# Nanobody variants against a bacterial uroporphyrin-III C-methyltransferase

The surface this nanobody covers on bacterial uroporphyrin-III C-methyltransferase is a patch of loops and neighbouring helices, where aromatic and aliphatic side chains lie among lysines and arginines. All structures here are computed, and the rankings come from predicted interface quality, not from binding measurements.

Target sequence: MFITKRVYEEPDKKDGIRVLVDRLWPRGLKKEEAGIDYWMKEIAPGNDLRKWFAHREERWEGFKSRYYEELKEKEELLKQLMDLGKGKKVTLLYAAKDEQRNNAQALLKVLKTK

Starting nanobody: QVQLQESGGGLVQPGGSLRLSCAASGFTDEVVNDSWVRQAPGEGREWVSDIDWEDGDTFYADSVKGRFTIARDNVKNTLYLLMDSLKSDDTAVYYCARLTLSGGILLGVSEHWGQGTQVTVSS

A model of the two together, with the target as the first chain:
Amino acid sequence: MFITKRVYEEPDKKDGIRVLVDRLWPRGLKKEEAGIDYWMKEIAPGNDLRKWFAHREERWEGFKSRYYEELKEKEELLKQLMDLGKGKKVTLLYAAKDEQRNNAQALLKVLKTK
Amino acid sequence: QVQLQESGGGLVQPGGSLRLSCAASGFTDEVVNDSWVRQAPGEGREWVSDIDWEDGDTFYADSVKGRFTIARDNVKNTLYLLMDSLKSDDTAVYYCARLTLSGGILLGVSEHWGQGTQVTVSS
Repeated sequence: MFITKRVYEEPDKKDGIRVLVDRLWPRGLKKEEAGIDYWMKEIAPGNDLRKWFAHREERWEGFKSRYYEELKEKEELLKQLMDLGKGKKVTLLYAAKDEQRNNAQALLKVLKTK
Repeated sequence: QVQLQESGGGLVQPGGSLRLSCAASGFTDEVVNDSWVRQAPGEGREWVSDIDWEDGDTFYADSVKGRFTIARDNVKNTLYLLMDSLKSDDTAVYYCARLTLSGGILLGVSEHWGQGTQVTVSS
């Protein structure tokens, strides 16, 4: 139902509904080339958390904990995303180079516990 | 009708400076970011700089870091690119672009482009 994919990878019809879950638009990405169906900007980590984490590996566990706390305040956004994925594949798109330690991966784990 | 109109291009010597402007009008949707993108003759488009609307964060391509500054005036609805220490490699048509959002929680994304302004760096 839900998967993650780096936004700079070539769009594929097998991706289903393509949802960007970053707070910032990916640098250098043209909308016409992105194949993004929706941008759910507000489900992304808040600016303070994003800037604090800055993709620093040693901060990953702290990032997840704080992001999960933020997501408790975003139940309506989570519900909308869950509804989008009913009977359909949804690909969560992210820009980070680290494919294992990014906000889309953390969000995916939350979506799978619902 | 939405419009982006660039101005301020021209002929300048290497090491010189220019300020580009991009006047925006007719936009009613939420603005996400504004960008400068350039295209040299026979080349693809190259991203130059972004400014995020919400917190004003700025981002630059490595090729222009330290030489170019993106800025905006929200009251005048105008985007600027201040270009210093210009090189012949900077010769290009410069476009401004605006990314907007419409709709509810699942936001529609729209990208708008200006007509471009020519910058030529030549002795």

Residues are numbered sequentially along each chain, not by an antibody scheme, and CDR1, CDR2 and CDR3 are the nanobody's three binding loops. Each variant makes one replacement in the reference, meaning the best design so far, and is compared with it.

## E30D

With E30D in CDR1, the design ranks about the same, so the starting nanobody remains the reference. Binder Glu30 only grazes target Lys41, and the shorter aspartate makes no consistent target contact. That marginal interaction appears to contribute little.

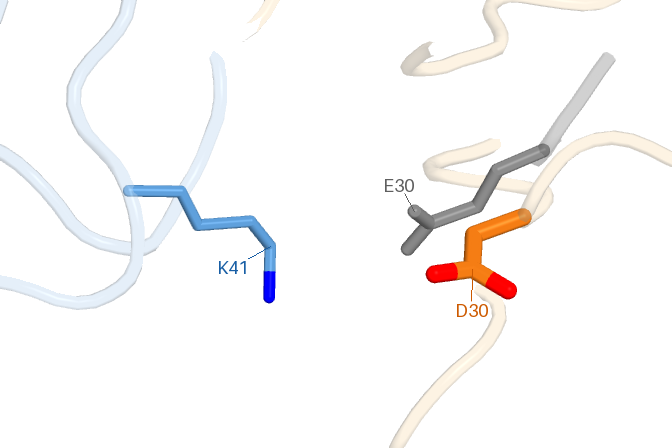
E30D near target Lys41, with the old side chain in gray, the new one in orange and target residues in blue. Each close-up shows one of several predicted models, with close polar atoms joined by dashes; only those that persist from model to model count as bonds in the text.

## D57Y

The CDR2 replacement D57Y ranks lower. Binder Asp57 forms salt bridges with target Arg50 and Lys51, two adjacent positive charges on a helix. Tyrosine is neutral and much larger, and the variant cannot be placed reliably on the target. Loss of the charge pairing is a likely cause.

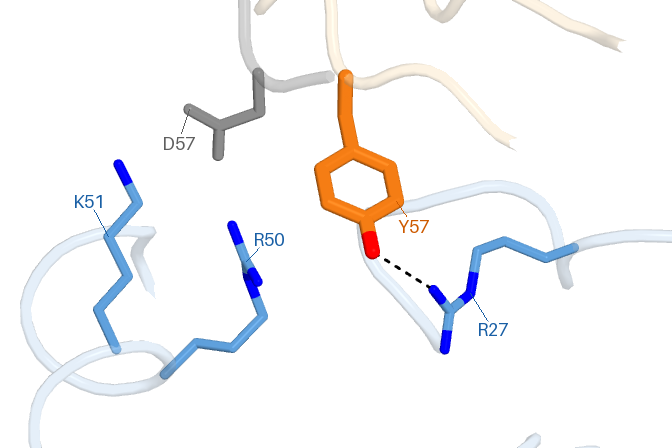
D57Y with target Arg27, Arg50 and Lys51.

## S110N

S110N, in CDR3, ranks level with the reference and is not kept. Serine and asparagine both just brush target Lys31. Elsewhere, binder Val32 gains contact with target Lys41, and binder Arg45 is no longer near the like charge of target Lys30, but these shifts bring no net benefit.

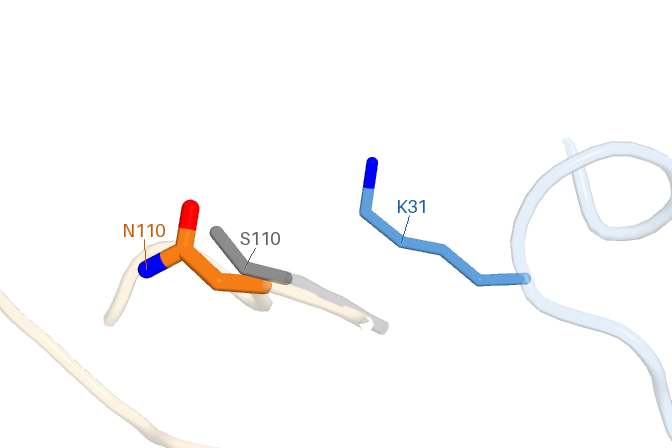
S110N beside target Lys31.

## S110K

Putting lysine at the same position, S110K, leaves the ranking essentially unchanged, and serine stays. A positive charge near target Lys31 could be repulsive, but the new lysine hardly meets that residue, which may be why it is tolerated.

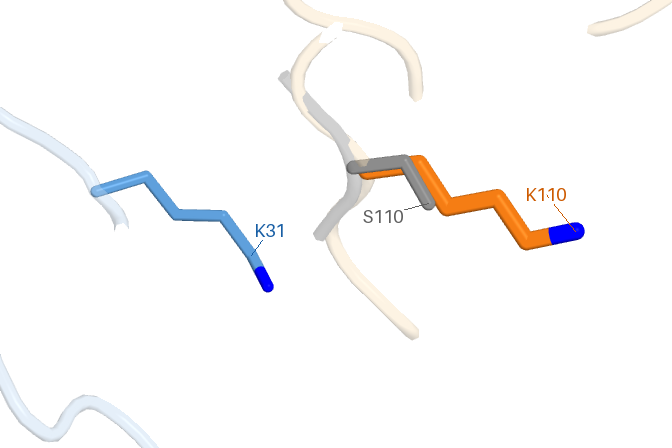
S110K beside target Lys31.

## D57K

The D57K variant ranks lower than the reference. It puts a positive side chain where the binder's aspartate pairs with target Arg50 and Lys51, and its modelled position is uncertain. Lysine and tyrosine both remove the negative charge, which points to the salt bridges as the common loss.

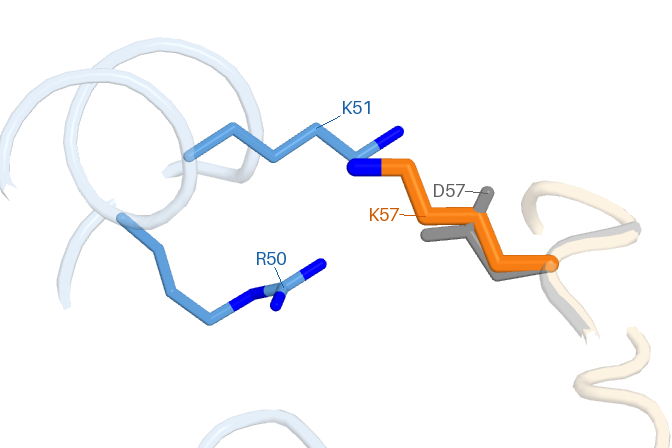
D57K, superimposed on the reference pose, with target Arg50 and Lys51.

## L99Y

L99Y in CDR3 moves the design down the ranking. Binder Leu99 rests against target Trp25 and Trp39, whose broad rings suit a nonpolar partner. With tyrosine, no dependable arrangement of the complex emerges. Its longer, rigid ring and polar hydroxyl may not fit the space that leucine fills.

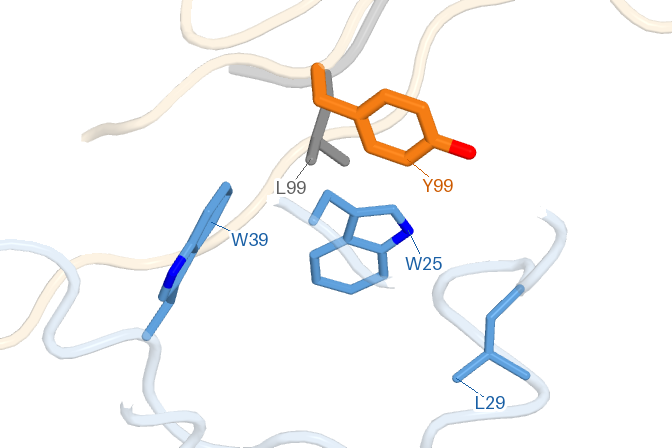
L99Y among target Trp25, Leu29 and Trp39.

## D55N

Changing an acid to its amide with D55N gives a lower rank. In CDR2, binder Asp55 makes a hydrogen bond to target Asn47 and a salt bridge to target Lys51, whereas the variant's placement is unresolved. Asparagine keeps roughly the same shape and can still form hydrogen bonds, so the charge is probably what matters.

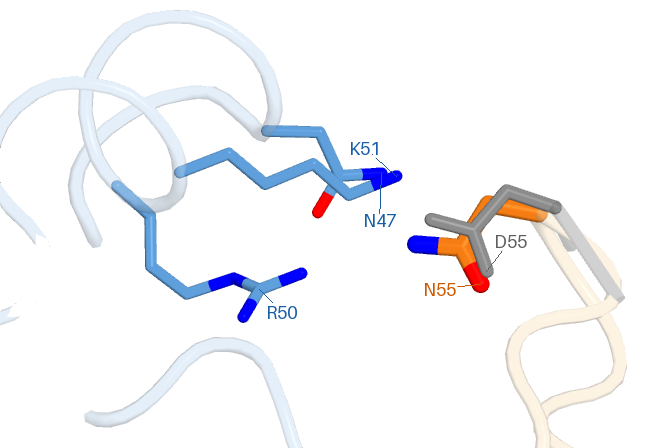
D55N, overlaid on the reference pose, with target Asn47, Arg50 and Lys51.

## S110W

The variant carrying S110W ranks lower. Binder Ser110 has only a glancing contact with target Lys31, yet tryptophan leaves the binding mode in doubt. Since asparagine and lysine are tolerated, the bulky indole ring may crowd its neighbours or disturb CDR3, although the contacts do not establish this.

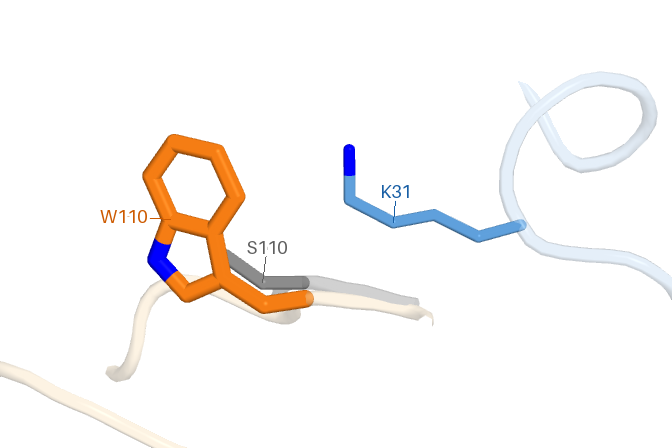
S110W beside target Lys31.

## N33L

N33L, in CDR1, ranks far lower. Binder Asn33 only skims target Trp25, and the leucine variant has no trustworthy placement. So slight a contact does not explain so large a drop. Asparagine may help shape the binder's own loops through polar interactions that leucine cannot make.

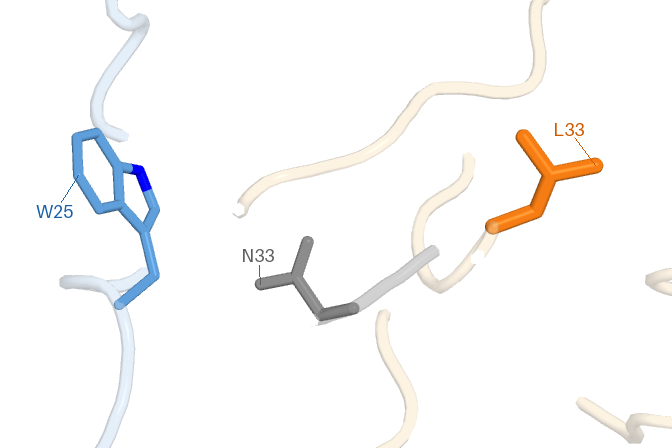
N33L, laid onto the reference pose, with target Trp25.

## D52F

With D52F in CDR2, the nanobody ranks lower. Binder Asp52 lies just within reach of target Leu24. Phenylalanine might seem a good partner for a leucine, but the prediction does not settle on a clear complex. Either the added bulk or the lost carboxylate could be responsible.

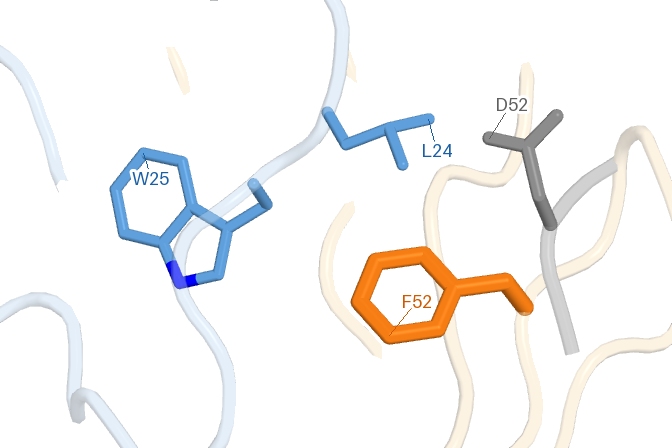
D52F near target Leu24 and Trp25.

## D57W

D57W ranks below the reference. Tryptophan cannot reproduce the aspartate's salt bridges to target Arg50 and Lys51, and the binder's position becomes uncertain. Aromatic rings can interact favorably with positive groups, but the tyrosine, lysine and tryptophan results together suggest that this site prefers an acid.

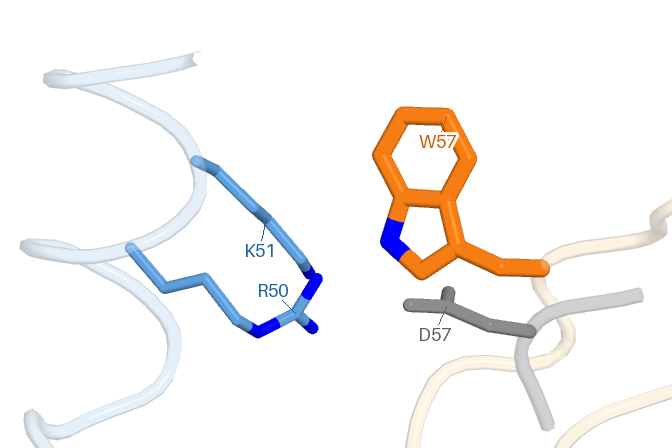
D57W facing target Arg50 and Lys51.

## L106V

Shortening a CDR3 side chain with L106V makes no clear difference in rank, and leucine is retained. Binder Leu106 contacts target Tyr38, Met40 and Leu84, while valine reaches only Tyr38. Binder Arg45 also ceases to sit near target Lys30. Reduced repulsion might offset the lost packing, or those contacts may simply count for little.

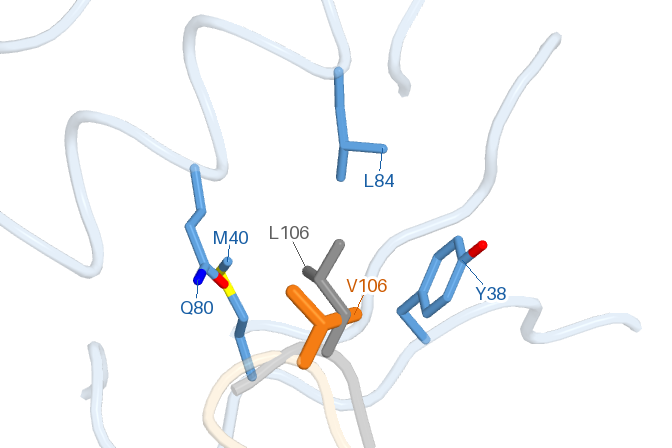
L106V with target Tyr38, Met40, Gln80 and Leu84.

## V32A

V32A in CDR1 ranks far higher and becomes the new reference. Alanine keeps the contact that valine makes with target Trp39. In addition, binder Leu107 in CDR3 now settles against target Trp39 and Lys41. A plausible reading is that valine crowds this spot, and trimming it lets another loop fit more closely.

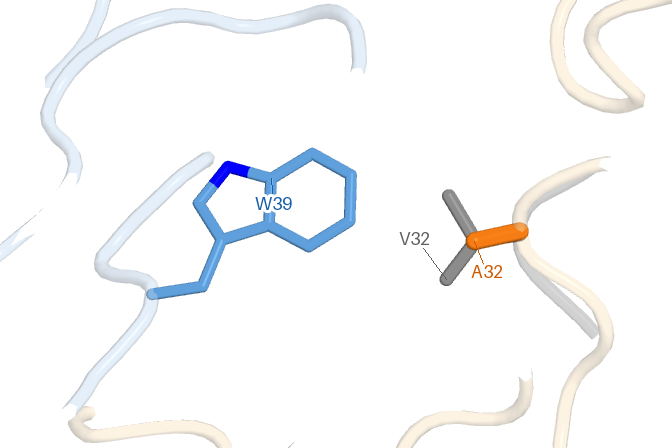
V32A against target Trp39.

## L101I

Added to V32A, the CDR3 replacement L101I ranks higher and is carried forward. In the reference, binder Leu101 contacts target Trp39 and Lys41, while isoleucine contacts only Trp39. The contacts alone do not account for the gain. Isoleucine branches closer to the backbone, which might steady the loop or suit the tryptophan's shape.

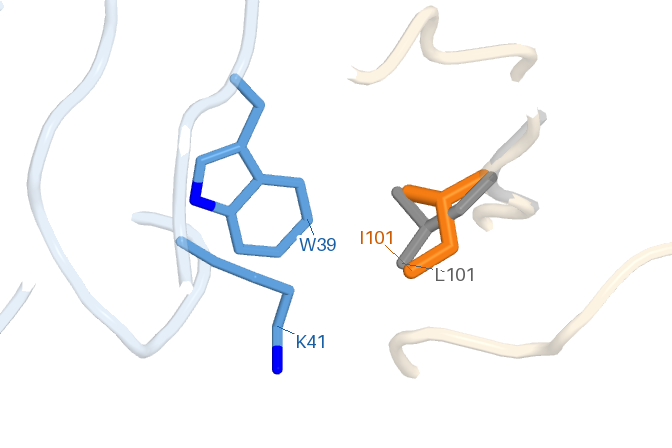
L101I with target Trp39 and Lys41.

## L107N

L107N ranks lower than the reference, which now holds V32A and L101I. Binder Leu107 forms a backbone-to-backbone hydrogen bond with target Trp39 and lays its side chain against target Trp39 and Lys41.

Asparagine preserves that bond and adds another to the same residue's backbone, but gives up the packing. Binder Ile105 also loses contact with target Met40. The extra hydrogen bond apparently does not repay the nonpolar contact, perhaps because an amide must shed water to enter the interface.

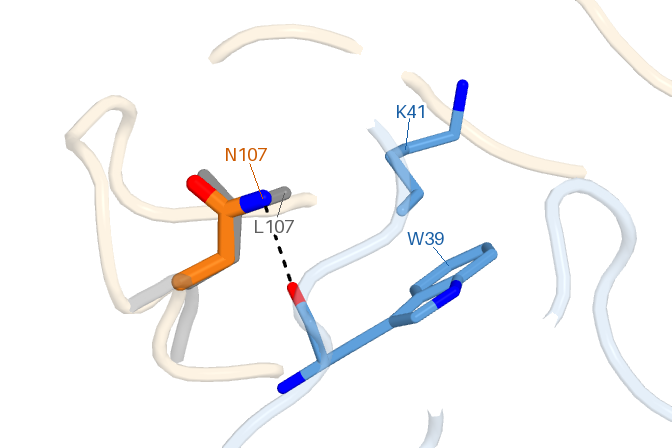
L107N with target Trp39 and Lys41.

## A32G

A32G sends the design far lower in the ranking. Binder Ala32 sits against target Trp39, whereas glycine only grazes target Trp39 and Lys41. Binder Asn33 gains packing with target Trp25, but binder Leu107 loses it with target Trp39, as does binder Ile105 with target Met40. The hydrogen bond between binder Glu54 and target Asn47 also disappears.

Alanine thus outranks both a larger and a smaller residue. Its methyl group seems to match the available space, while glycine may leave a gap and loosen the backbone.

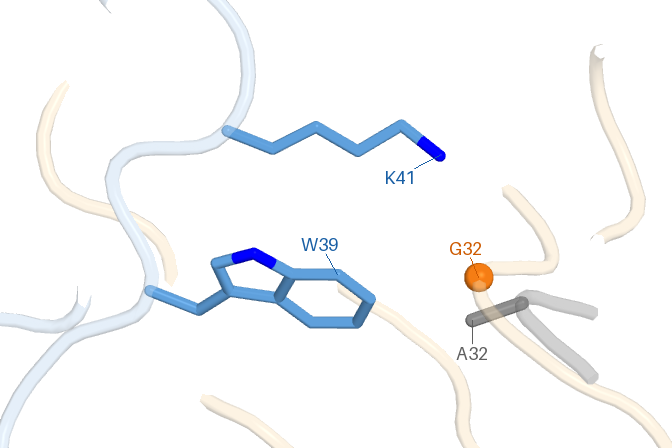
A32G near target Trp39 and Lys41.

## D52L

The D52L variant ranks far lower. In the current reference, binder Asp52 lies against target Leu24, and leucine does so too. The losses are nearby: binder Asp57 gives up its salt bridges to target Arg50 and Lys51, and binder Phe59 parts from target Leu24. Together with D52F, this suggests that Asp52 helps arrange CDR2 in a way that larger hydrophobic residues cannot.

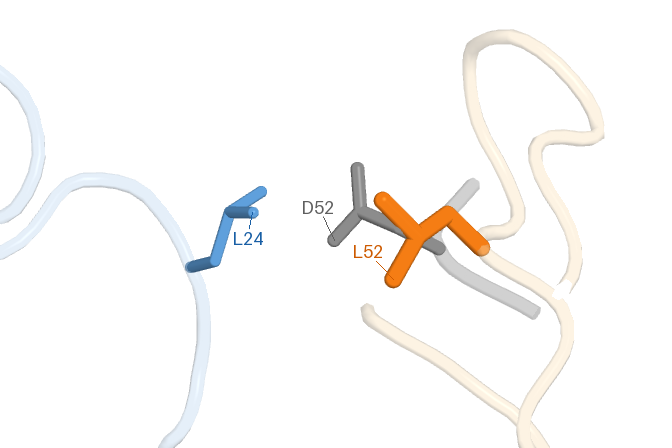
D52L beside target Leu24.

## E54Y

With E54Y in CDR2, the design ranks far below the reference. Binder Glu54 forms salt bridges with target Arg23 and Lys41 and a hydrogen bond with target Asn47. Tyrosine retains only a faint contact with Lys41. The drop probably reflects the loss of this polar network, which a neutral ring is poorly suited to maintain.

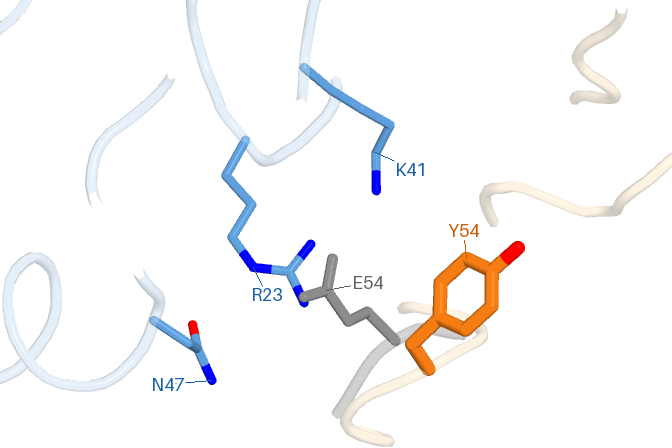
E54Y with target Arg23, Lys41 and Asn47.

## G108T

G108T, in CDR3, ranks higher and is kept. Binder Gly108 has no consistent target contact, while threonine rests against target Tyr38. The new contact is a likely source of the gain. Threonine also restricts the backbone more than glycine does, which may steady the stretch beside binder Leu107.

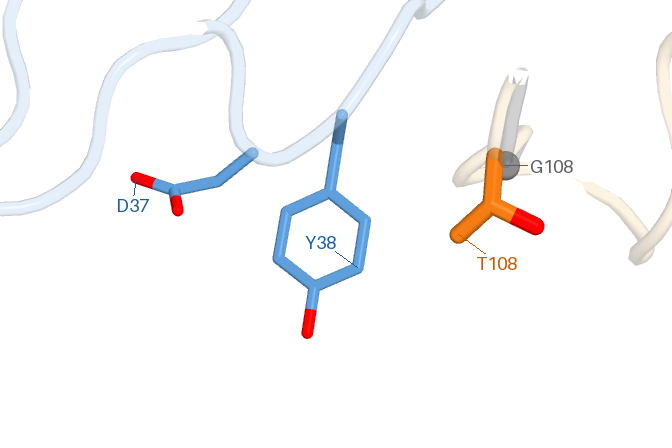
G108T near target Asp37 and Tyr38.

## V32A, L101I and G108T together

The best design overall carries V32A, L101I and G108T. It ranks far higher than the starting nanobody, and its interface is predicted with confidence.

Final nanobody: QVQLQESGGGLVQPGGSLRLSCAASGFTDEVANDSWVRQAPGEGREWVSDIDWEDGDTFYADSVKGRFTIARDNVKNTLYLLMDSLKSDDTAVYYCARLTISGGILLTVSEHWGQGTQVTVSS

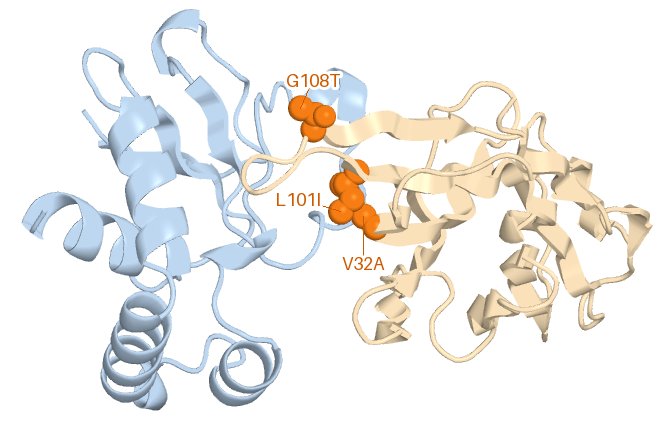
The whole final complex, with the target in pale blue, the binder in pale orange and the side chains changed by V32A, L101I and G108T as orange spheres.

## What this target wants from a binder

The predictions favor closely fitted, mostly nonpolar side chains around the target's aromatic residues. Binder Ala32, Ile101, Leu107 and Val109 surround target Trp39, with Leu107 also supplying a backbone hydrogen bond. Binder Leu99 and Val109 cover target Trp25, and binder Leu106 and Thr108 meet target Tyr38. Binder Ile105 extends the patch to target Met40, Leu77 and Gln80, while binder Trp47 and Phe59 lie against target Arg27, though these binder positions are untested, as is Val109.

They also favor an acidic CDR2. Binder Glu54 pairs with target Arg23 and Lys41, binder Asp55 with target Lys51, and binder Asp57 with target Arg50 and Lys51. In the final model, binder Asp50 pairs with target Arg27 as well.

Binder positions 30, 106 and 110 tolerate some change. What the predictions advise against is removing the acids at 54, 55 or 57, or putting large hydrophobic residues in place of Asn33 or Asp52. They likewise disfavor tyrosine at 99, asparagine at 107 and tryptophan at 110, and at position 32 they strongly prefer alanine to either valine or glycine.